Nanobody replacements against Deinococcus PqqD

The target was the pyrroloquinoline quinone biosynthesis peptide chaperone PqqD from Deinococcus: MTLRLYRGARLRYDRTRDQHVLLRAEEVTELNATAHEILSLCDGRTQAALVDELRSRYPQADPDDLAADVAEFLAEAHASQWVQRDGSGQDGAERAEPEQEGAGQDVTGHDGVGA

The starting nanobody, numbered sequentially rather than by an antibody scheme, was: QVQLQESGGGLVMTGGSLRLSCAVSGRTFLLNPVAWFRQAPGKEREFVSGMNLDTGSTYSADSVKDRFTISRDKTKNTVYLQMNSLKPEDTAVYYCAADTSGRSGREAFERGMDYWGQGTQVTVSS

Here is the predicted structure of the unmutated complex.
Amino acid sequence: MTLRLYRGARLRYDRTRDQHVLLRAEEVTELNATAHEILSLCDGRTQAALVDELRSRYPQADPDDLAADVAEFLAEAHASQWVQRDGSGQDGAERAEPEQEGAGQDVTGHDGVGA
Amino acid sequence: QVQLQESGGGLVMTGGSLRLSCAVSGRTFLLNPVAWFRQAPGKEREFVSGMNLDTGSTYSADSVKDRFTISRDKTKNTVYLQMNSLKPEDTAVYYCAADTSGRSGREAFERGMDYWGQGTQVTVSS
Repeated sequence: MTLRLYRGARLRYDRTRDQHVLLRAEEVTELNATAHEILSLCDGRTQAALVDELRSRYPQADPDDLAADVAEFLAEAHASQWVQRDGSGQDGAERAEPEQEGAGQDVTGHDGVGA
Repeated sequence: QVQLQESGGGLVMTGGSLRLSCAVSGRTFLLNPVAWFRQAPGKEREFVSGMNLDTGSTYSADSVKDRFTISRDKTKNTVYLQMNSLKPEDTAVYYCAADTSGRSGREAFERGMDYWGQGTQVTVSS
């Protein structure tokens, strides 16, 4: 089972509100920072992989508590049509692309902390 | 499993001030936002003031927005409600509440909060 945003849903930073938002079906939902981080990790990975990534980012959090909180959030997000689960059995991530020269990811470390 | 413990309630004269505290413990990875509600005798529980913990944005009911201020001490995992210019109609049990749905803004306070403290009594005498 892999996780993706619900079809047509998008994450954006709303500069007017100084807030991360989920855009879905003409609706704008304001997200707290943790919710935005979890939804950003719904990129075709499994829930286990998503939890592992968050555990590596938050090593001081109790790992079982973190996993439980994420599971509850994702269940609610699925019920709200923010996230969809792809149960086709295709886990995707077959091969990494070959290495490329121009590092096109100069937008890193942006945590969305307003200031 | 979030636990909220209110403190700071008591008896105060009209025009006085109190500061309520809400100590937060337990599973807090997704805990946001936090709010204060109150319930006066014979009335329904009502929203008082709330805060998005990641941005610091605050919201208050019109009846209190000039007198009550919600704030946070990040180092103590504690949220406060500073209540100034208290009136007899502010007499109520005050509850701390928190949400874990991932929403922020006023809408999060209106949906119904996931976790509640046991409340602290505030009594404003004339």

All structures and outcomes described here were computed, and none was measured in an experiment.

The first step changed binder Asp54 to Ser in CDR2. The aspartate lay against target Asn32 and Ala33 and hydrogen bonded to the Ala33 backbone. The replacement was predicted to be damaging. Serine only grazed both residues, probably being too short to keep the bond.

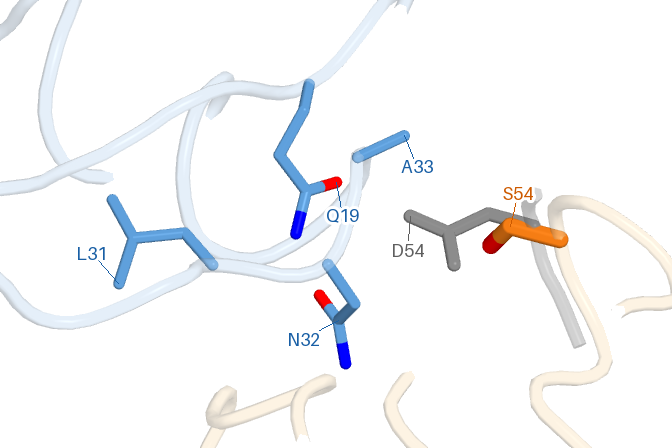
Asp54 to Ser near target Asn32 and Ala33, with the old side chain gray, the new one orange and target residues blue. Only one of the repeated predictions is pictured each time, with dashes for its possible hydrogen bonds; the text counts only contacts that most of the models share.

Next came Arg27 to Phe in CDR1. The arginine rested on target Asp65, Ala68 and Asp69, forming salt bridges with Asp69 and Glu72. The predicted effect was damaging. Phenylalanine found no lasting contact, suggesting that this acidic helix offered little to an uncharged ring.

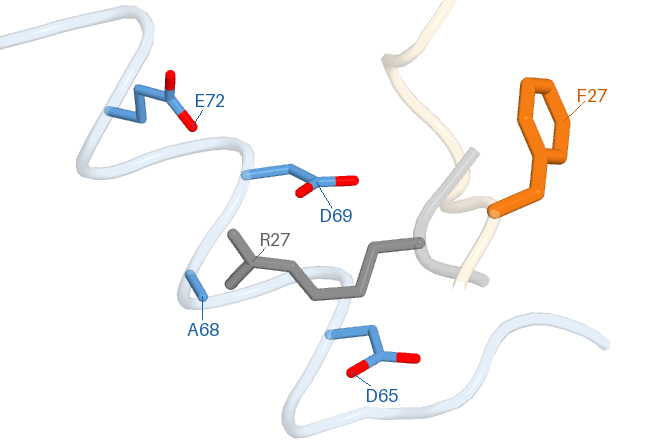
Arg27 to Phe beside target Asp65, Ala68, Asp69 and Glu72.

Leu30 to Ala was combined with Asp54 to Leu. Leu30, in CDR1, touched target Thr34, Ile38, Asp69 and Phe73, while Asp54 held the target's Ala33 backbone. The pair was predicted to be severely damaging. The nanobody could not be placed reliably, perhaps because nonpolar packing and a hydrogen bond were removed together.

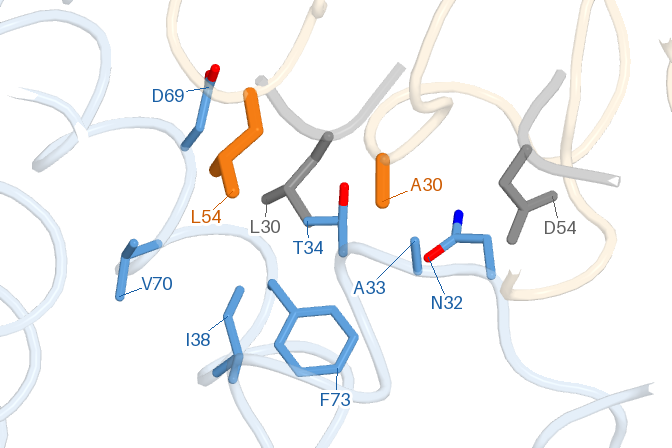
Leu30 to Ala and Asp54 to Leu, with target Ala33, Thr34, Ile38 and Phe73.

In CDR3, Gly102 to Thr accompanied Arg103 to Tyr. The glycine shared a backbone hydrogen bond with target Asn32, and the arginine lay on target Thr29 and Trp82. The prediction was strongly damaging, with no dependable binding arrangement. Crowding at 102 or lost packing at 103 could have been responsible.

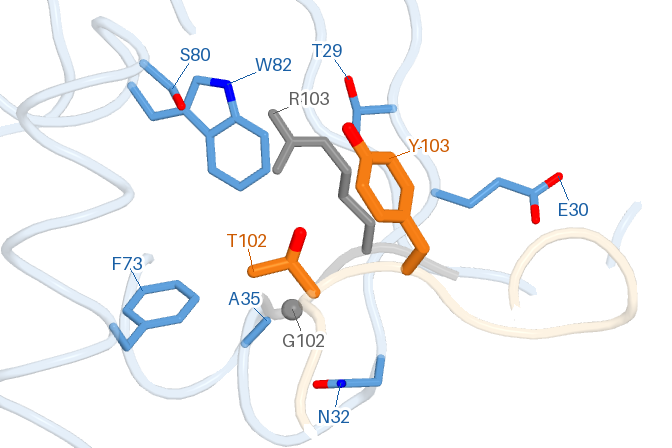
Gly102 to Thr and Arg103 to Tyr, with target Thr29, Asn32 and Trp82.

Leu30 to Phe and Gly102 to Phe altered the binder's contacts around target Ile38 and Asn32, respectively. Together they were predicted to be severely damaging. No reliable complex emerged, possibly because two rings needed more room than was available.

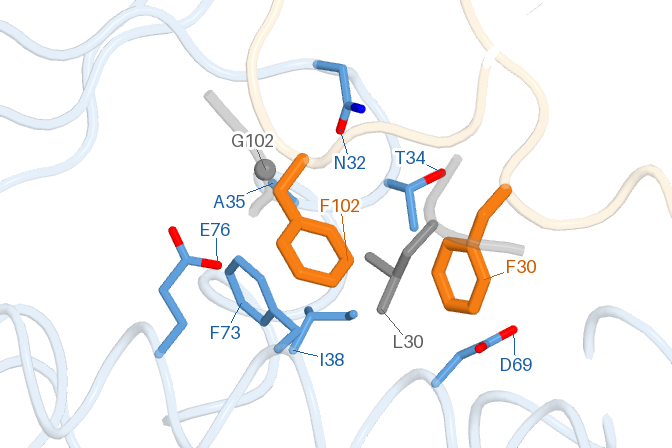
Leu30 to Phe and Gly102 to Phe, with target Asn32, Ile38 and Phe73.

Another step paired Thr28 to Asn with Gly102 to Tyr. Thr28, in CDR1, only brushed target Asp69, and Gly102 bonded to target Asn32. This was predicted to be highly damaging and left the placement uncertain. Bulk at 102 was a plausible cause, though it was not tested alone here.

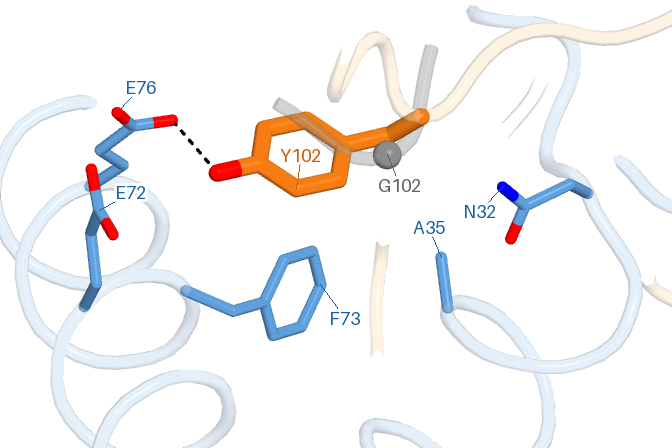
Gly102 to Tyr near target Asn32, Ala35 and Phe73.

Asn52 to Leu changed a CDR2 residue with no stable target contact. It was predicted to be damaging. Leucine also stayed clear of the target, so the effect was probably indirect: binder Ser104 gained contact with target Leu31, but binder Asn32 lost its backbone hydrogen bond to target Asn32.

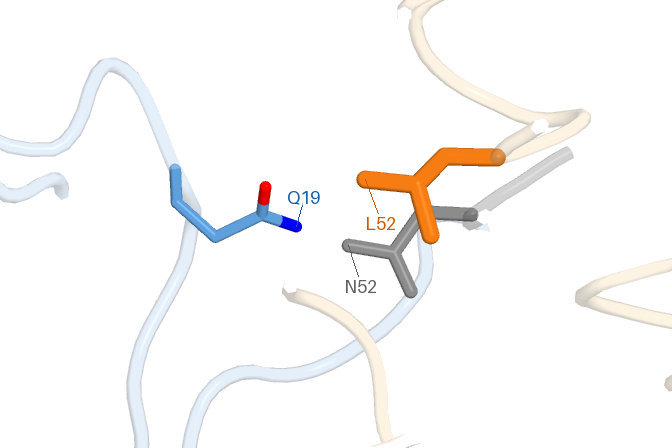
Asn52 to Leu, with target Gln19.

Leu30 to Glu replaced the side chain lying against target Thr34, Ile38, Asp69 and Phe73. The predicted result was severely damaging, and no trustworthy placement remained. A carboxylate would probably be repelled by Asp69 and poorly solvated beside the nonpolar residues.

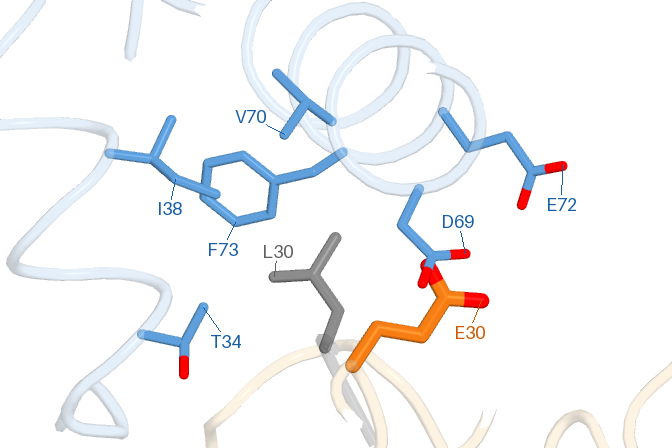
Leu30 to Glu, laid onto the parent's pose, with target Thr34, Ile38, Asp69 and Phe73.

Pro33 to Ala in CDR1 came with Ser57 to Thr in CDR2. Neither original residue touched the target consistently. The step was predicted to be damaging. The new residues made no steady contact either, but binder Asn32 exchanged its backbone bond to target Asn32 for a side-chain one, and binder Tyr115 bonded to target Glu72. Losing proline may have loosened CDR1.

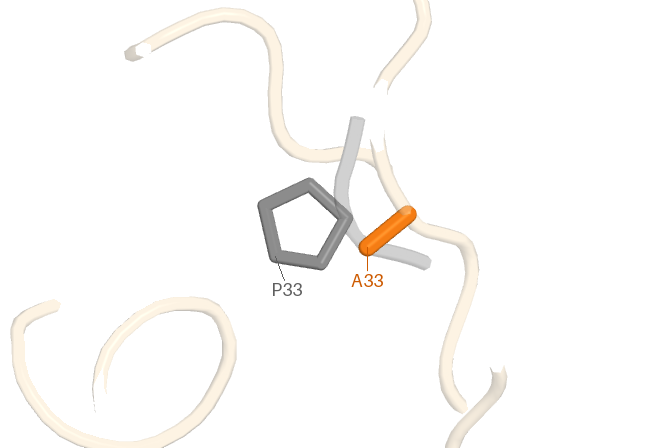
Pro33 to Ala, with no target residue near enough to draw.

Leu30 to Ser was then tried with Ser57 to Thr. The leucine contacted target Thr34, Ile38, Asp69 and Phe73, whereas Ser57 had no regular partner. The pair was predicted to be advantageous and became the parent sequence. Ser30 only skimmed the target, Thr57 stayed clear, and binder Tyr115 gained a hydrogen bond to target Glu72. That bond had also appeared in the preceding step, so the contacts did not readily explain the gain.

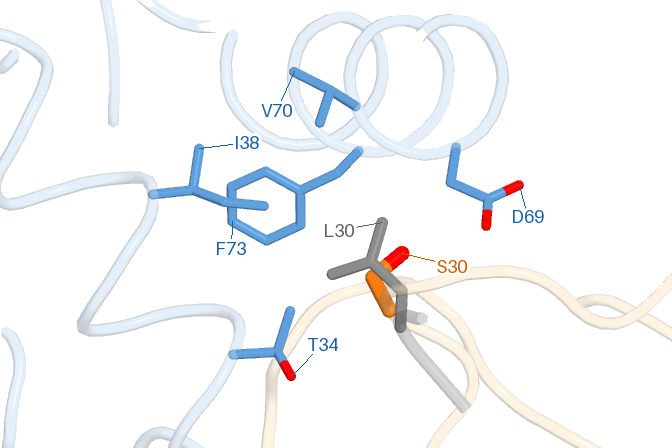
Leu30 to Ser beside target Thr34, Ile38, Asp69 and Phe73.

The following step joined Asn52 to Leu with Thr100 to Arg. Asn52 lacked steady contacts, and Thr100, in CDR3, lightly touched target Glu72 and Phe73. The prediction was advantageous, and both replacements entered the parent sequence. The nanobody shifted, with Arg100 forming salt bridges to target Asp69 and Glu72 and leaning on Phe73. Binder Ser30 now hydrogen bonded to Asp69 through both backbone and side chain. Charge pairing was a plausible reason, although the arginine was never tested without Leu52, which made no steady contact.

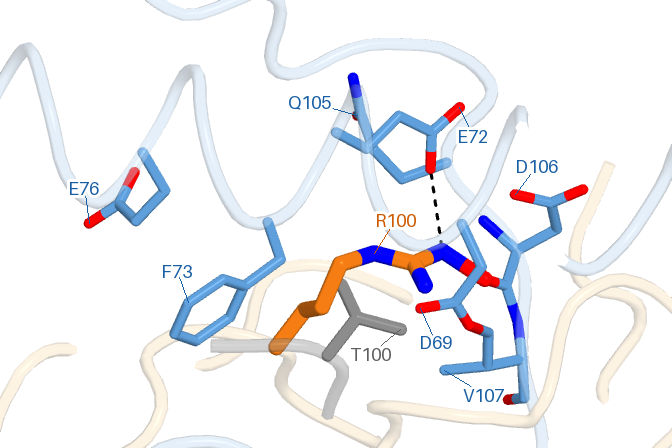
Thr100 to Arg with target Asp69, Glu72, Phe73 and Glu76.

Gly102 to Val changed only the residue bonded to the backbone of target Asn32. It was predicted to be damaging. Valine kept that bond and reached target Ala35, Phe73 and Trp82, but the nanobody moved, and its Ser30, Asn32 and Arg100 each lost a packing contact. As with the earlier replacements here, a side chain seemed hard to accommodate.

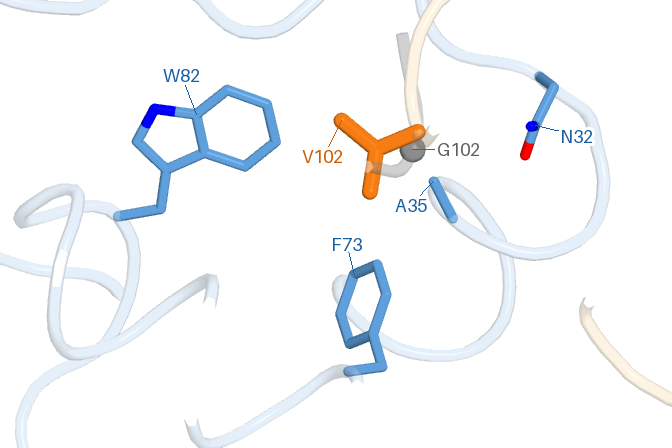
Gly102 to Val among target Asn32, Ala35, Phe73 and Trp82.

Leu31 to Tyr altered a CDR1 residue that just grazed target Asp69. The change was predicted to be severely damaging. Tyrosine found no stable partner, and in the shifted complex binder Ser30 lost its side-chain bond to Asp69, while Ser30 and Arg100 both left target Phe73. The larger ring may have displaced the loop.

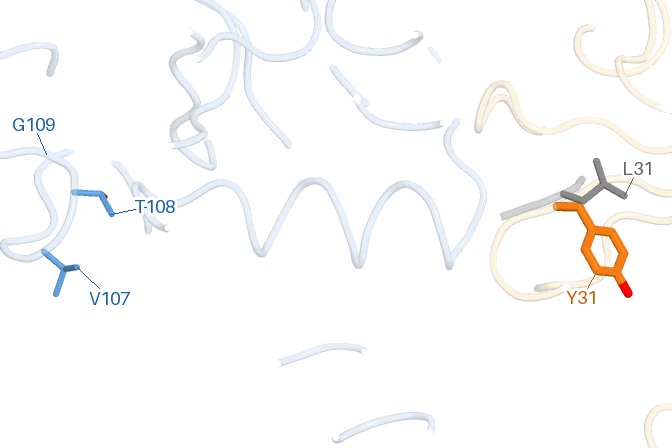
Leu31 to Tyr near target Val107, Thr108 and Gly109.

Phe29 to His followed in CDR1. The phenylalanine sat among target Thr34, Ile38, Leu54, Tyr58, Leu66, Asp69 and Val70, with its backbone bonded to Asp69. This was predicted to be highly damaging, leaving no reliable complex. The smaller, polar imidazole probably suited this largely hydrophobic pocket poorly.

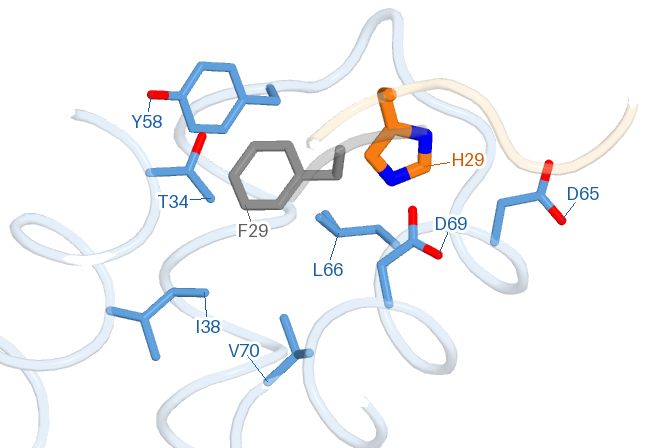
Phe29 to His with target Ile38, Tyr58, Leu66 and Val70.

Asp99 to Ser changed a CDR3 residue without any lasting target contact. The replacement was predicted to be advantageous and joined the parent sequence. Serine made no steady contact either, so direct interactions gave no explanation. Removing a negative charge may have helped against an acidic target surface.

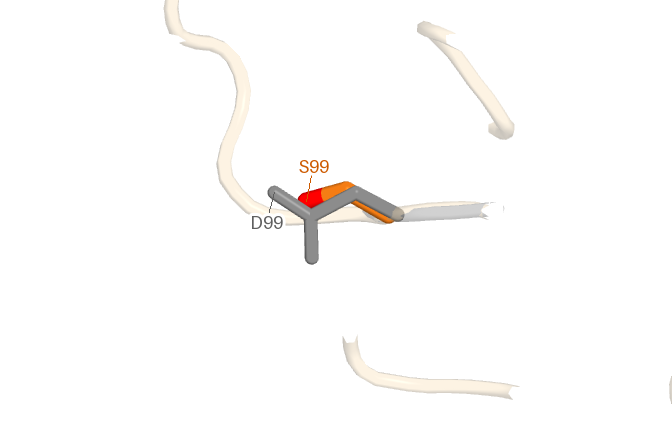
Asp99 to Ser, with no target residue within drawing range.

Arg27 to Lys replaced a side chain that rested on target Asp65, Ala68 and Asp69 and formed a salt bridge with Glu72. The predicted effect was severely damaging, and the placement became uncertain. Since phenylalanine had also fared badly, the site probably favored arginine's flat guanidinium group over charge or flatness alone.

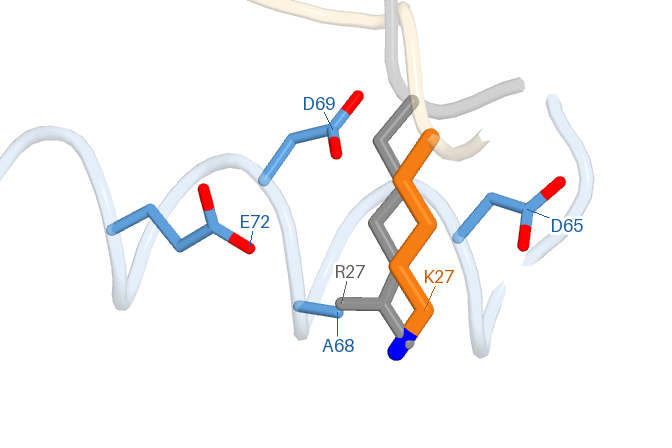
Arg27 to Lys beside target Asp65, Ala68, Asp69 and Glu72.

Gly26 to Ile was paired with Phe29 to Tyr in CDR1. The glycine brushed target Asp65, and the phenylalanine occupied the hydrophobic pocket. The step was predicted to be strongly damaging. Tyr29 stayed in the pocket and hydrogen bonded to target Glu37, and Ile26 still only brushed Asp65, but binder Arg27 lost its packing along the acidic helix. Either a stiffer backbone or the added hydroxyl could have disturbed the loop.

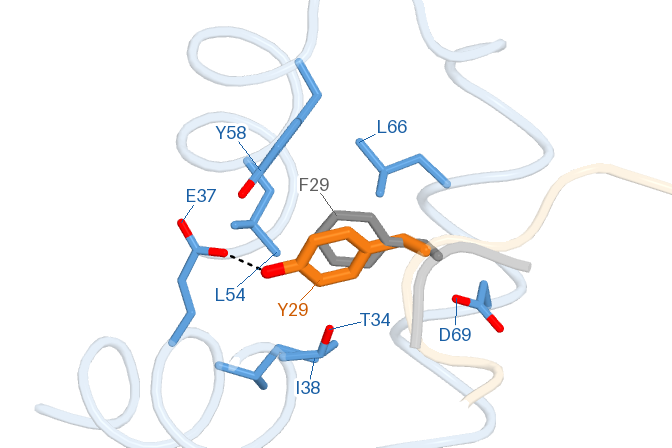
Phe29 to Tyr with target Glu37, Ile38, Leu54, Tyr58 and Leu66.

Ser30 to Arg came with Ser104 to Arg. Ser30 bonded to target Asp69 and touched Phe73, while Ser104, in CDR3, shared a backbone bond with target Glu30 and lay along Glu30 to Asn32. The pair was predicted to be severely damaging. Arg30 gained a salt bridge to target Glu72, but Arg104 lacked the backbone bond, resting on target Gln19 and Asn32. The nanobody shifted and lost packing elsewhere, suggesting that the long side chains cost more in fit than their charge returned.

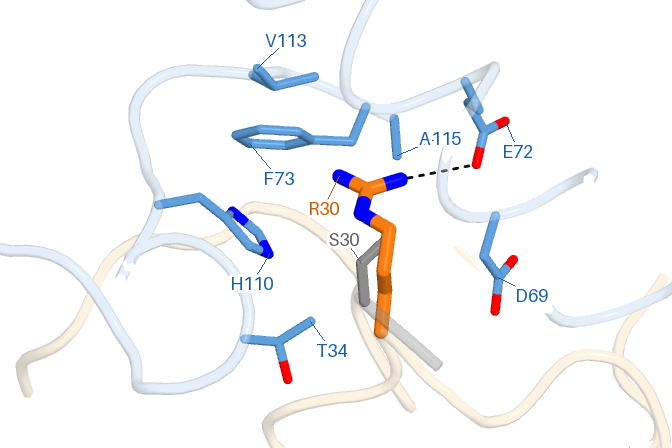
Ser30 to Arg near target Thr34, Asp69, Glu72 and Phe73.

The best design carried Leu30 to Ser, Asn52 to Leu, Ser57 to Thr, Asp99 to Ser and Thr100 to Arg. Together these were predicted to be highly advantageous over the start, with a confidently modelled interface. Its sequence was: QVQLQESGGGLVMTGGSLRLSCAVSGRTFSLNPVAWFRQAPGKEREFVSGMLLDTGTTYSADSVKDRFTISRDKTKNTVYLQMNSLKPEDTAVYYCAASRSGRSGREAFERGMDYWGQGTQVTVSS

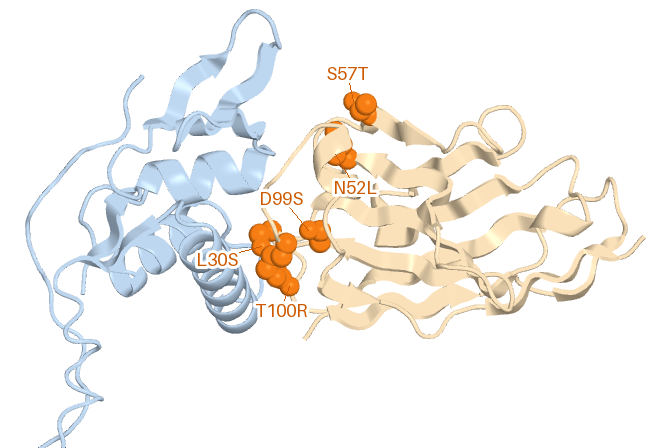
The final complex, with the target pale blue, the binder pale orange and the changed side chains as orange spheres.

Overall, the predictions favored a binder that filled the target's pocket around Ile38, Tyr58, Leu66 and Val70 with Phe29 and met the acidic helix bearing Asp69 and Glu72 with Arg27 and Arg100. A small hydrogen-bonding serine suited binder position 30, and Asp54 suited the backbone of target Ala33. In CDR3, Gly102 and Ser104 allowed backbone pairing with target Asn32 and Glu30, Arg103 covered target Thr29 and Trp82, and neutral serine was preferred to aspartate at 99. The predictions disfavored replacing Arg27, even with lysine, as well as designs with a polar ring at 29, an acid at 30, tyrosine at 31 or added bulk at 102.